The target is ThiS, a small bacterial sulfur-carrier protein of thiamine biosynthesis. The antibody Fv discussed here addresses a site made up of a short helix, the neighbouring strands and loops, and the C-terminal tail. All structures and binding effects described below come from computation, and none has been measured in the laboratory.

Target sequence: MKLTVKLIGPLIYEGGFSEKALTLPGPMTAGELSAYVKIDKKRPTIITRNGKAVAAGDQLKDGDRVVISHIYSGG

Starting design: VH: EVQLVQSGAEVKKPGASVKVSCKASGYTFTYYTMHWVRQAPGQGLEWIGGIGLRNGMIVYRRKFQGRVTMTADTSTSTVYMELSSLRSEDTAVYYCARYDPRITFAVWGQGTLVTVSS VL: DVQVTQSPSSLSASVGDRVTITCRSSQSLSFEDIGNFASWYLHKPGKAPQLLIYEASRRASGVPDRFSGSGSGTDFTLTISSLQPEDFATYYCMQEFKTPWTFGQGTKVEIK

In silico complex, binder last:
């Protein structure tokens, strides 16, 4: 499965890239993709699929553009 | 308490290099990223770059690419910034700042004055 | 790169005045309705910058209520509702949406 992942702001320092085309070993949910690209599970995030927010359990499809962003939580 | 303590002021000649240190304490060093920001006399704040301490990801502002090197020593919780081929325009106060994704740059070092003069 | 531009570059005001400073970004600092990746800092000579506002409008801990932030997308405003003597400083907006992270050029606020 091939898709594009973009990381917003400080998440580039967790994933090691800002935007990357990926070939995944198989089907993944949005949450599984987040873990696959090394985003810390404890970090609050929002994930969009083709411009629309998705839940961690939502399936991704070939050709999707996925964006992962951090959420400000305060100190 | 979270603290960032920087090395002391430096006076350098054009063409030399400077290495500024930033020692962190009071938090888990590798969980956050460390950034460097400078202010030249009469100028605004300028972001130089940042280093991710978990995986070693580094981003430099393009203007500094090739002259700046950021490194870290996790055993001493210290980040370094080295700037080479110094010019008079590099005279500035250099700050380290810890980036916290929850609230941005809330914690800063005290600043290090670097003076480049012939 | 994302450019941020502040207005005005400087101003003079009296204690008690309402002051507004604007910051305009060359591209939106929100993405698909996610966040506003802008912050505001106060900087005085000889001191480290001080965080005032994050996520466009959220006041950092310990920052007096007279400081407020607003805006979204490309246009952001810092307001000081009643200027105090300790508020003379240079104020900076910063975008953290996309590296390189960039500061505005600064707004110097001088007390008459």
């Amino acid at each position: 499965m091939k898709l594009t992942v973009k990381l917003i702001g400080p998440l580039i320092y967790e994933g090691g890239f800002s935007e990357k085309a990926l070939t995944l070993p198989g089907p993944m949910t949005a949450g599984e993709l987040s873990a696959y690209v090394k985003i810390d599970k404890k970090r609050p995030t929002i994930i969009t699929r083709n411009g629309k927010a998705v839940a961690a359990g939502d399936q991704l499809k070939d050709g999707d553009r996925v964006v992962i962003s951090h959420i400000y939580s305060g100190g | 308490e979270v603290q960032l303590v920087q090395s002391g002021a430096e006076v350098k000649k054009p063409g030399a290099s400077v290495k500024v240190s930033c020692k962190a304490s009071g938090y888990t060093f590798t969980y956050y990223t460390m950034h460097w920001v400078r202010q030249a006399p009469g100028q605004g704040l300028e972001w130089i770059g940042g280093i991710g301490l978990r995986n070693g990801m580094i981003v430099y502002r393009r203007k500094f690419q090739g002259r700046v090197t950021m490194t870290a020593d996790t055993s001493t919780s210290t980040v370094y910034m080295e700037l080479s081929s110094l010019r008079s325009e590099d005279t500035a106060v250099y700050y380290c700042a810890r980036y916290d994704p929850r609230i941005t740059f809330a914690v800063w070092g005290q600043g290090t004055l670097v003076t480049v003069s012939s | 790169d994302v450019q941020v531009t502040q207005s005005p570059s400087s101003l003079s005001a009296s204690v008690g005045d309402r002051v507004t400073i604007t910051c305009r970004s060359s591209q939106s600092l929100s993405f698909e309705d996610i966040g506003n990746f802008a912050s505001w800092y106060l900087h005085k000579p000889g001191k480290a910058p001080q965080l005032l506002i994050y996520e466009a409008s959220r006041r950092a801990s310990g920052v007096p209520d007279r400081f407020s932030g607003s805006g979204s997308g490309t246009d952001f405003t810092l307001t000081i509702s009643s200027l105090q003597p300790e508020d003379f400083a240079t104020y900076y907006c910063m975008q953290e949406f996309k590296t390189p992270w960039t500061f505005g050029q600064g707004t110097k606020v001088e007390i008459k």

Residues are numbered sequentially along each chain, not by an antibody scheme. Binder residues carry the prefix VH or VL, and unprefixed residues belong to ThiS. Each variant is made from the current lead, the best design up to that point, which is initially the starting design.

VH R102N replaces a CDR-H3 arginine that lies against Ser73 and Gly74 in the tail and shares a backbone hydrogen bond with Gly74. Predicted binding is essentially unchanged, and the arginine stays. The asparagine keeps the backbone bond and adds a hydrogen bond to Ser73, while elsewhere a bond to His70 appears and one to Tyr13 disappears. The main chain may matter more here than the side chain.

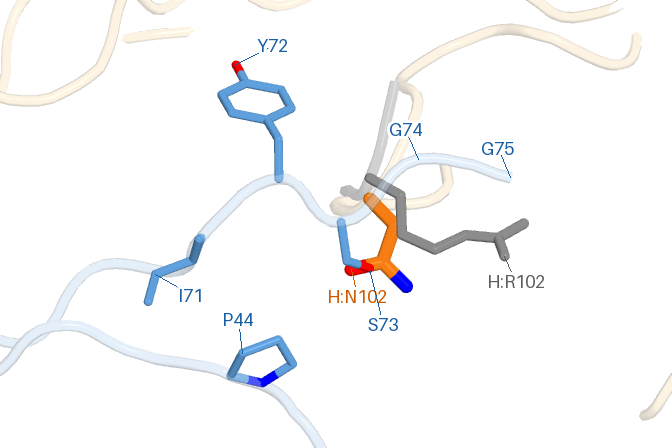
VH R102N is shown near Ser73 and Gly74, with the old side chain in gray, the new one in orange and target residues in blue. Here and below, any dashes link polar atoms that lie close in one sampled model; the text follows the consensus of the predictions, so the two can differ.

VH V59W puts tryptophan in place of a CDR-H2 valine that touches Tyr13 on the helix. The mutation is predicted to diminish binding. The variant cannot be placed reliably on the target, so its contacts are unknown, but the indole may be too bulky for the space beside Tyr13.

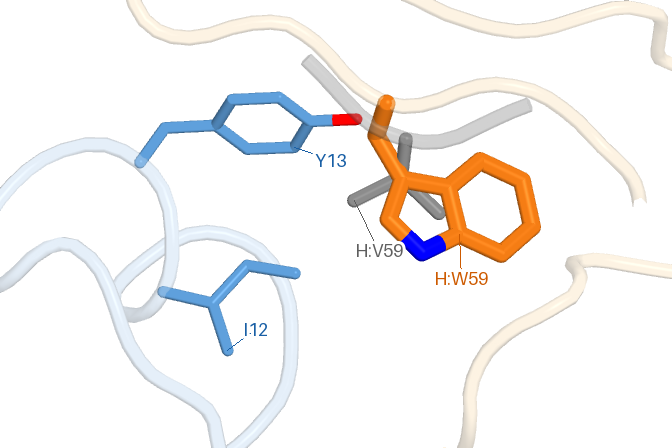
VH V59W is overlaid on the earlier design's pose beside Ile12 and Tyr13.

VL Y54W exchanges one aromatic for another at a framework position resting on Tyr72 and Gly74. This is expected to diminish binding, and the tyrosine is kept. No dependable model of the complex emerges. One possibility is that the wider ring fits poorly against the tail.

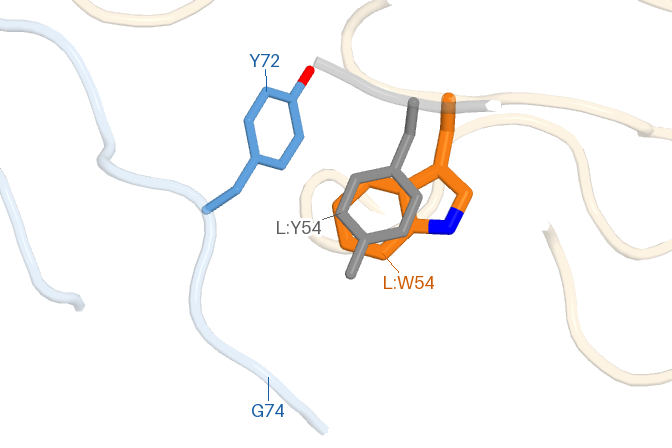
VL Y54W appears with Tyr72 and Gly74.

VH M57Y changes a CDR-H2 methionine that contacts Tyr13 and Gly16 at the end of the helix. It is predicted to boost binding greatly, and the variant becomes the current lead. The tyrosine keeps those contacts and also reaches Ile12. Elsewhere, VH Tyr31 engages Arg43 and VH Thr104 meets Tyr72, although backbone hydrogen bonds to Tyr13 and Gly9 are lost. A broad, rigid ring probably covers this surface better than a flexible methionine does.

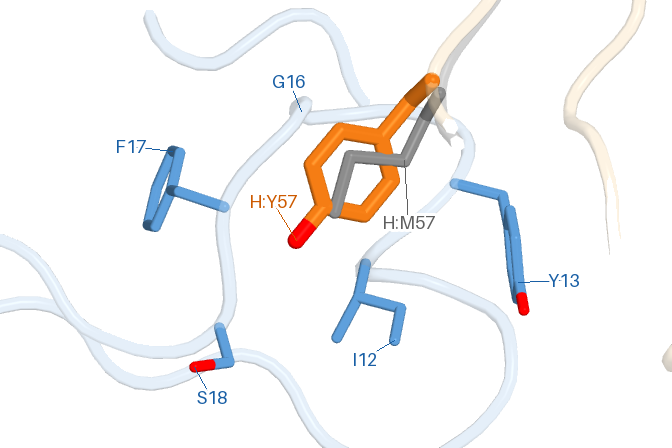
VH M57Y is drawn among Ile12, Tyr13, Gly16 and Phe17.

VH N55D alters a nearby asparagine that hydrogen-bonds to the backbone of Tyr13 and Glu14. The change is predicted to diminish binding sharply. The bound arrangement is uncertain, but chemistry suggests a cause. Asparagine can donate hydrogen bonds to the carbonyls exposed at the end of a helix, whereas aspartate cannot, and it also brings negative charge close to Glu14.

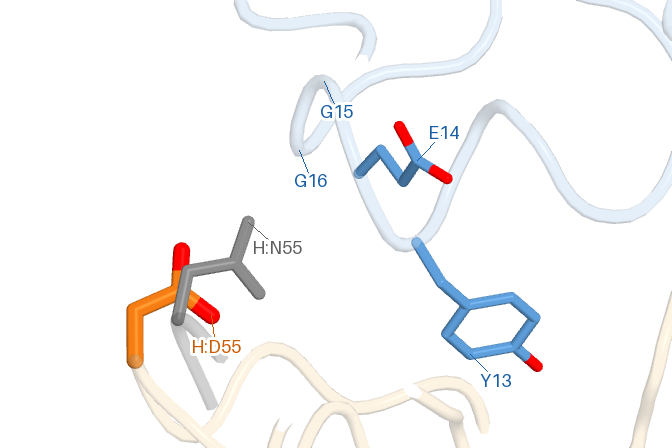
VH N55D is laid onto the earlier design's pose next to Tyr13, Glu14 and Gly15.

VL W101Q substitutes glutamine for the CDR-L3 tryptophan that sits against Gly9 and Pro10. In the calculations, this diminishes binding by a wide margin and leaves no trustworthy picture of the interface. Glycine and proline offer a compact surface well suited to a flat aromatic ring, which a smaller, polar side chain is unlikely to cover as well.

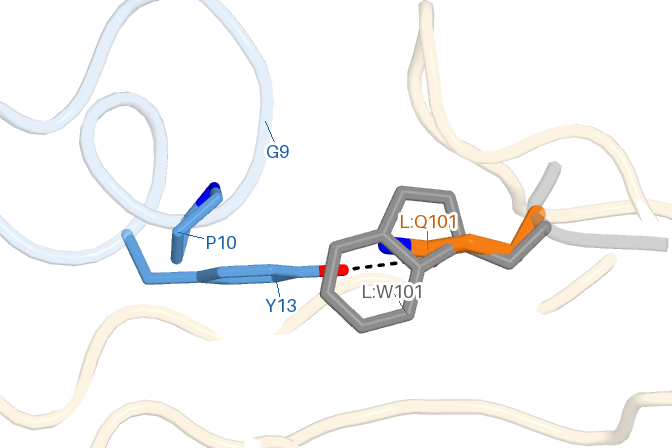
VL W101Q is shown with Gly9, Pro10 and Tyr13.

VH I103Y introduces a ring where a CDR-H3 isoleucine touches the terminal Gly74 and Gly75. It is predicted to diminish binding and is set aside. The tyrosine contacts Ser73 instead and hydrogen-bonds to it. Other contacts form along the tail, but the backbone bond between VH Arg102 and Gly74 is lost, as is the bond from VL Arg58 to the Tyr72 backbone. This rearrangement seems to cost more than it returns.

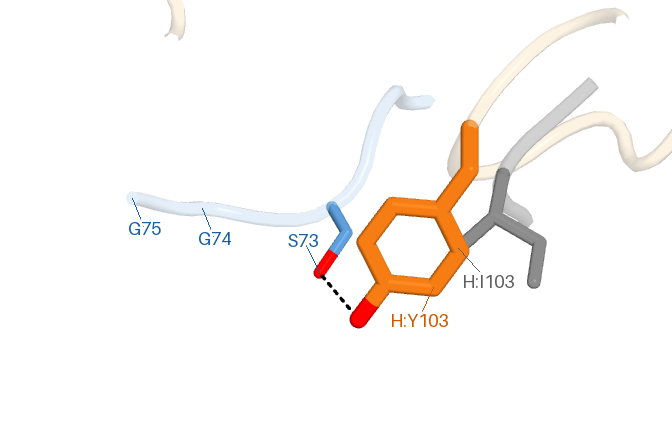
VH I103Y is pictured beside Ser73, Gly74 and Gly75.

VH P101G removes the side chain of a CDR-H3 proline in contact with Pro10 and His70. The mutation is expected to diminish binding severely. Without a reliable bound structure the cause is conjectural, but glycine would both leave nonpolar space unfilled and make the loop more flexible.

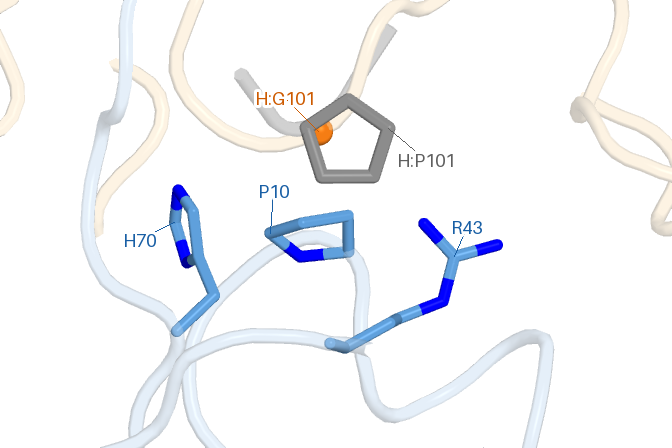
VH P101G is superimposed on the earlier design's pose with Pro10, Arg43 and His70.

VL E55K reverses the charge of a CDR-L2 glutamate that lies against Tyr72. The reversal is predicted to diminish binding strongly, and the lysine's position cannot be established. It may disturb the polar surroundings of Tyr72, where VL Arg58 already supplies a positive charge, though the glutamate's packing contact alone does not explain so large an effect.

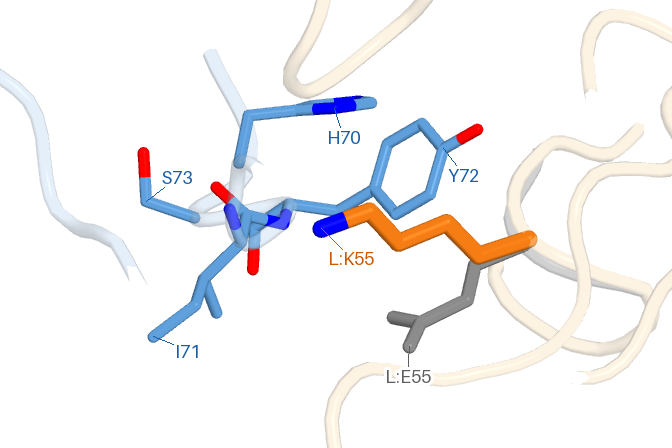
VL E55K is placed on the earlier design's pose near His70, Ile71 and Tyr72.

VH V59I adds a methyl group to the valine beside Tyr13. This is predicted to boost binding, so it joins VH M57Y in the current lead. The isoleucine still touches Tyr13 and gains no new partner, while VH Asn55 loses its bond to the Tyr13 backbone. The contacts do not account for the gain. A slightly larger aliphatic group may fit snugly where tryptophan would crowd.

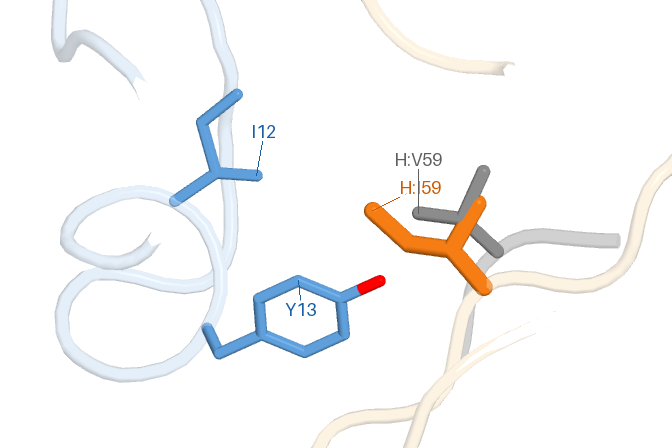
VH V59I is shown next to Ile12 and Tyr13.

VH T33E places glutamate at a CDR-H1 position where threonine also contacts Tyr13. The modelled effect is to diminish binding greatly, with no well-defined complex to inspect. A longer, charged side chain is probably hard to accommodate here, since burying a carboxylate without a partner is costly.

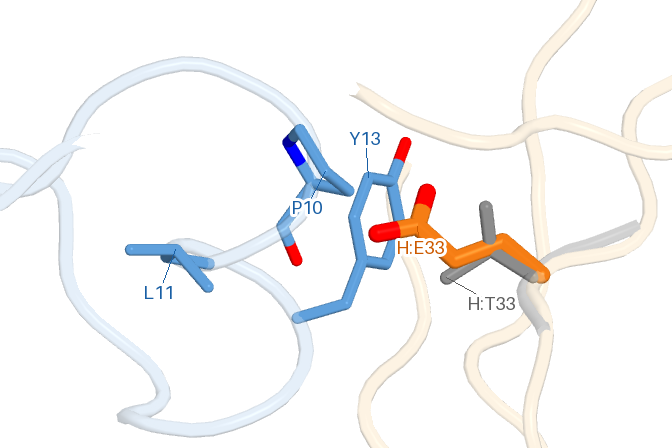
VH T33E is overlaid on the earlier design's pose with Pro10, Leu11 and Tyr13.

VL G35V gives a side chain to a CDR-L1 glycine that makes no consistent contact with ThiS. The variant is predicted to boost binding and takes over as the current lead. The valine rests on Tyr72. Across the interface, VH Gly50 and VH Asn55 regain hydrogen bonds to Tyr13 and VH Ile59 reaches Ile12, while VH Tyr31 leaves Arg43 and VH Arg54 leaves Asp40. Fuller enclosure of Tyr72 is a likely cause, perhaps helped by a stiffer loop.

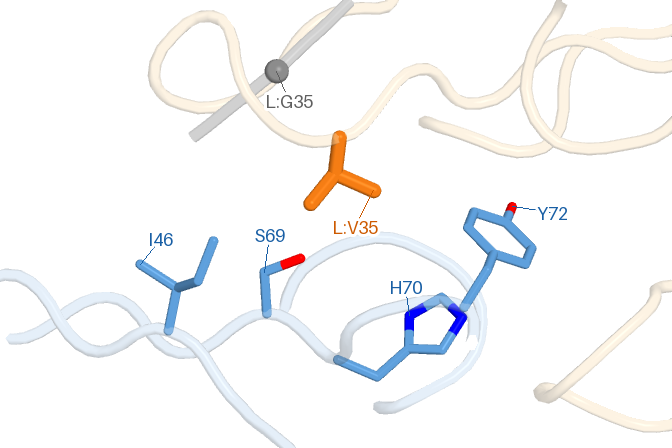
VL G35V is drawn with Ile46, Ser69, His70 and Tyr72.

VL E32Q neutralizes a CDR-L1 glutamate that touches Thr48. Computed binding stays about level, and the mutation is not adopted. Glutamine makes the same contact, and VH Tyr57 picks up Phe17 elsewhere. The negative charge appears to contribute little at this position.

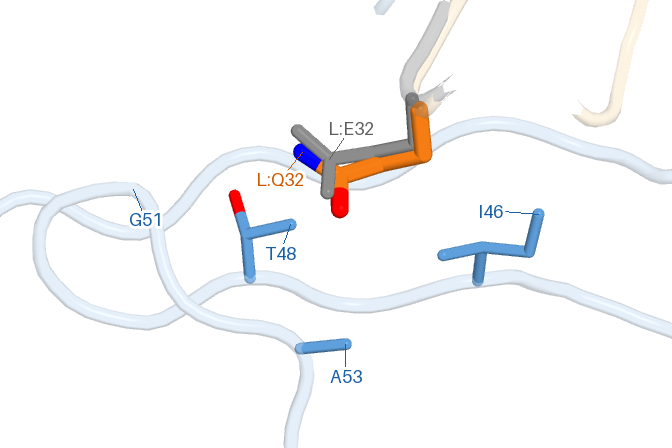
VL E32Q appears near Ile46, Thr48, Gly51 and Ala53.

VH P101I replaces the CDR-H3 proline, which in the current lead touches Arg43 and His70 and makes a backbone hydrogen bond to His70. The substitution is predicted to boost binding and is carried forward. Isoleucine preserves these interactions and adds Pro10 and Leu11, while VH Tyr57 extends to Phre17. Taken with the glycine variant, this suggests that the position needs nonpolar bulk more than it needs the proline ring itself.

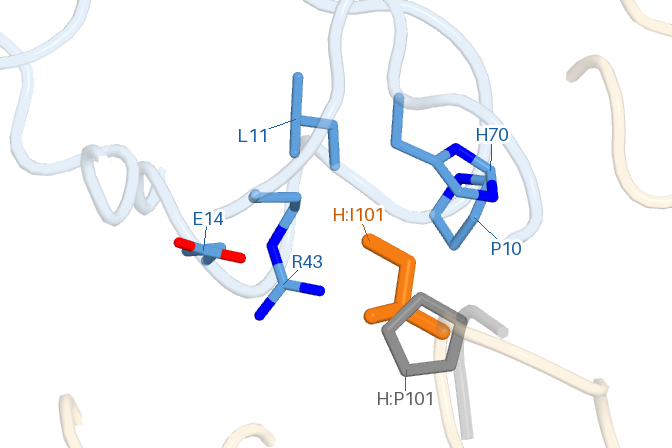
VH P101I is shown among Pro10, Leu11, Arg43 and His70.

VH T33S trims a methyl group from the threonine against Tyr13. It makes no appreciable difference to predicted binding, so threonine remains. Serine still touches Tyr13, although VH Ile59 loses contact with Ile12. In light of the glutamate variant, a small, uncharged side chain seems to be what matters, and the methyl group looks dispensable.

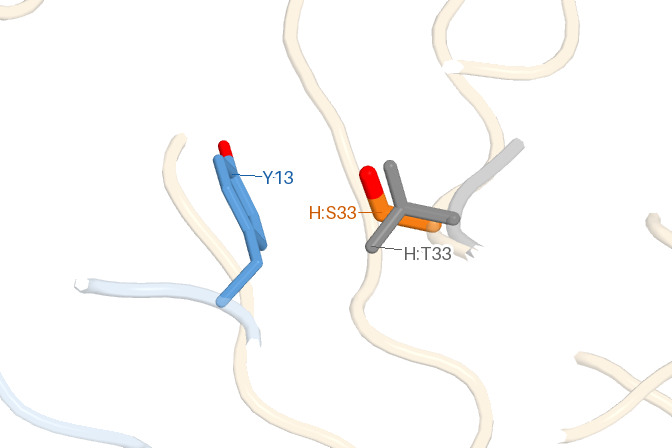
VH T33S is pictured beside Tyr13.

VL F31R puts arginine in place of a CDR-L1 phenylalanine that spans Ile8, Ile46, Thr48, Val67 and Ser69 on the strands. The exchange is expected to diminish binding. Arginine hydrogen-bonds to Thr48, Ser69 and the Val67 backbone, but no longer covers Ile8 or Ile46. Although VL Val35 now reaches Ile46, the new polar bonds apparently fail to make up for an aromatic ring on this largely hydrophobic patch.

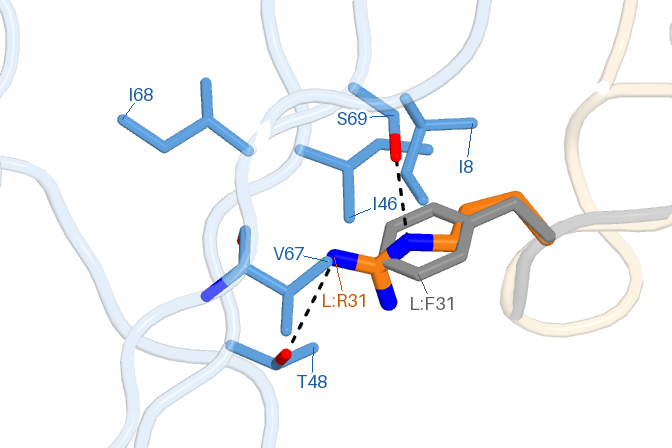
VL F31R is drawn with Ile8, Ile46, Thr48, Val67 and Ser69.

VH I59V restores valine where isoleucine now touches Ile12 and Tyr13. Predicted binding is about the same, and the current lead keeps isoleucine. The valine contacts only Tyr13. Since the opposite change helped earlier, the value of the extra methyl group may depend on the surrounding mutations, and it should be regarded as uncertain.

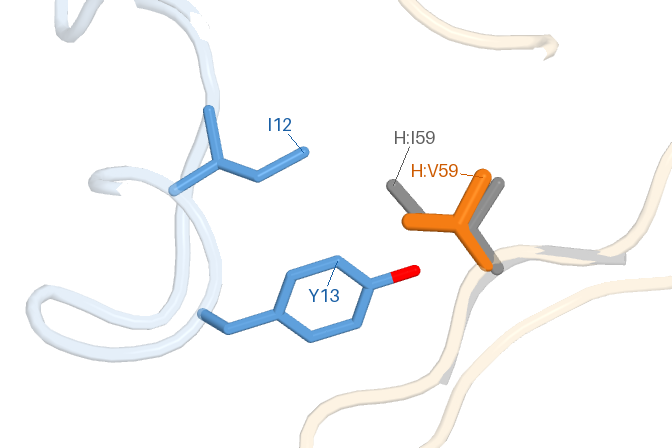
VH I59V is shown with Ile12 and Tyr13.

The best design overall combines VH M57Y+V59I+P101I with VL G35V. Together these mutations are predicted to boost binding greatly over the starting design, and the interface is modelled with confidence.

Final design: VH: EVQLVQSGAEVKKPGASVKVSCKASGYTFTYYTMHWVRQAPGQGLEWIGGIGLRNGYIIYRRKFQGRVTMTADTSTSTVYMELSSLRSEDTAVYYCARYDIRITFAVWGQGTLVTVSS VL: DVQVTQSPSSLSASVGDRVTITCRSSQSLSFEDIVNFASWYLHKPGKAPQLLIYEASRRASGVPDRFSGSGSGTDFTLTISSLQPEDFATYYCMQEFKTPWTFGQGTKVEIK

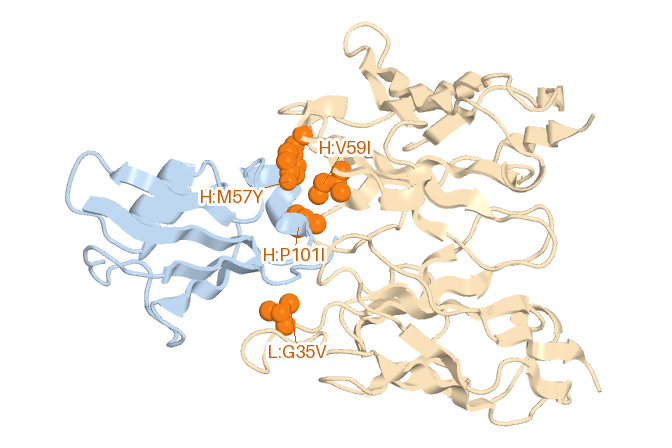
The whole final complex is shown with the target in pale blue, the binder in pale orange and the side chains that differ from the start as orange spheres.

The predictions favor a binder that covers the ThiS helix with well-fitted nonpolar side chains while satisfying its exposed backbone. That means tyrosine at VH 57 over Ile12 and Tyr13, tryptophan at VL 101 against Pro10, and an aliphatic group such as isoleucine at VH 101, reaching from Pro10 and Leu11 to His70. Around Tyr13, they favor a neutral hydrogen-bond donor such as asparagine at VH 55, threonine or serine at VH 33, and isoleucine or valine at VH 59.

On the strands, the preference is for phenylalanine at VL 31. Along the tail, it is for Tyr72 enclosed by VL Val35, VL Tyr54 and VL Glu55, with VH Ile103 on the terminal glycines and the backbone of VH 102 bonded to Gly74. VL Phe37 and VL Glu96 also contact Tyr72, but no variant tests them. VH 102 tolerates asparagine, and VL 32 tolerates glutamine.

The predictions argue against negative charge at VH 33 or VH 55, positive charge at VL 31 or VL 55, loss of nonpolar bulk at VH 101 or VL 101, and oversized rings at VH 59, VH 103 or VL 54.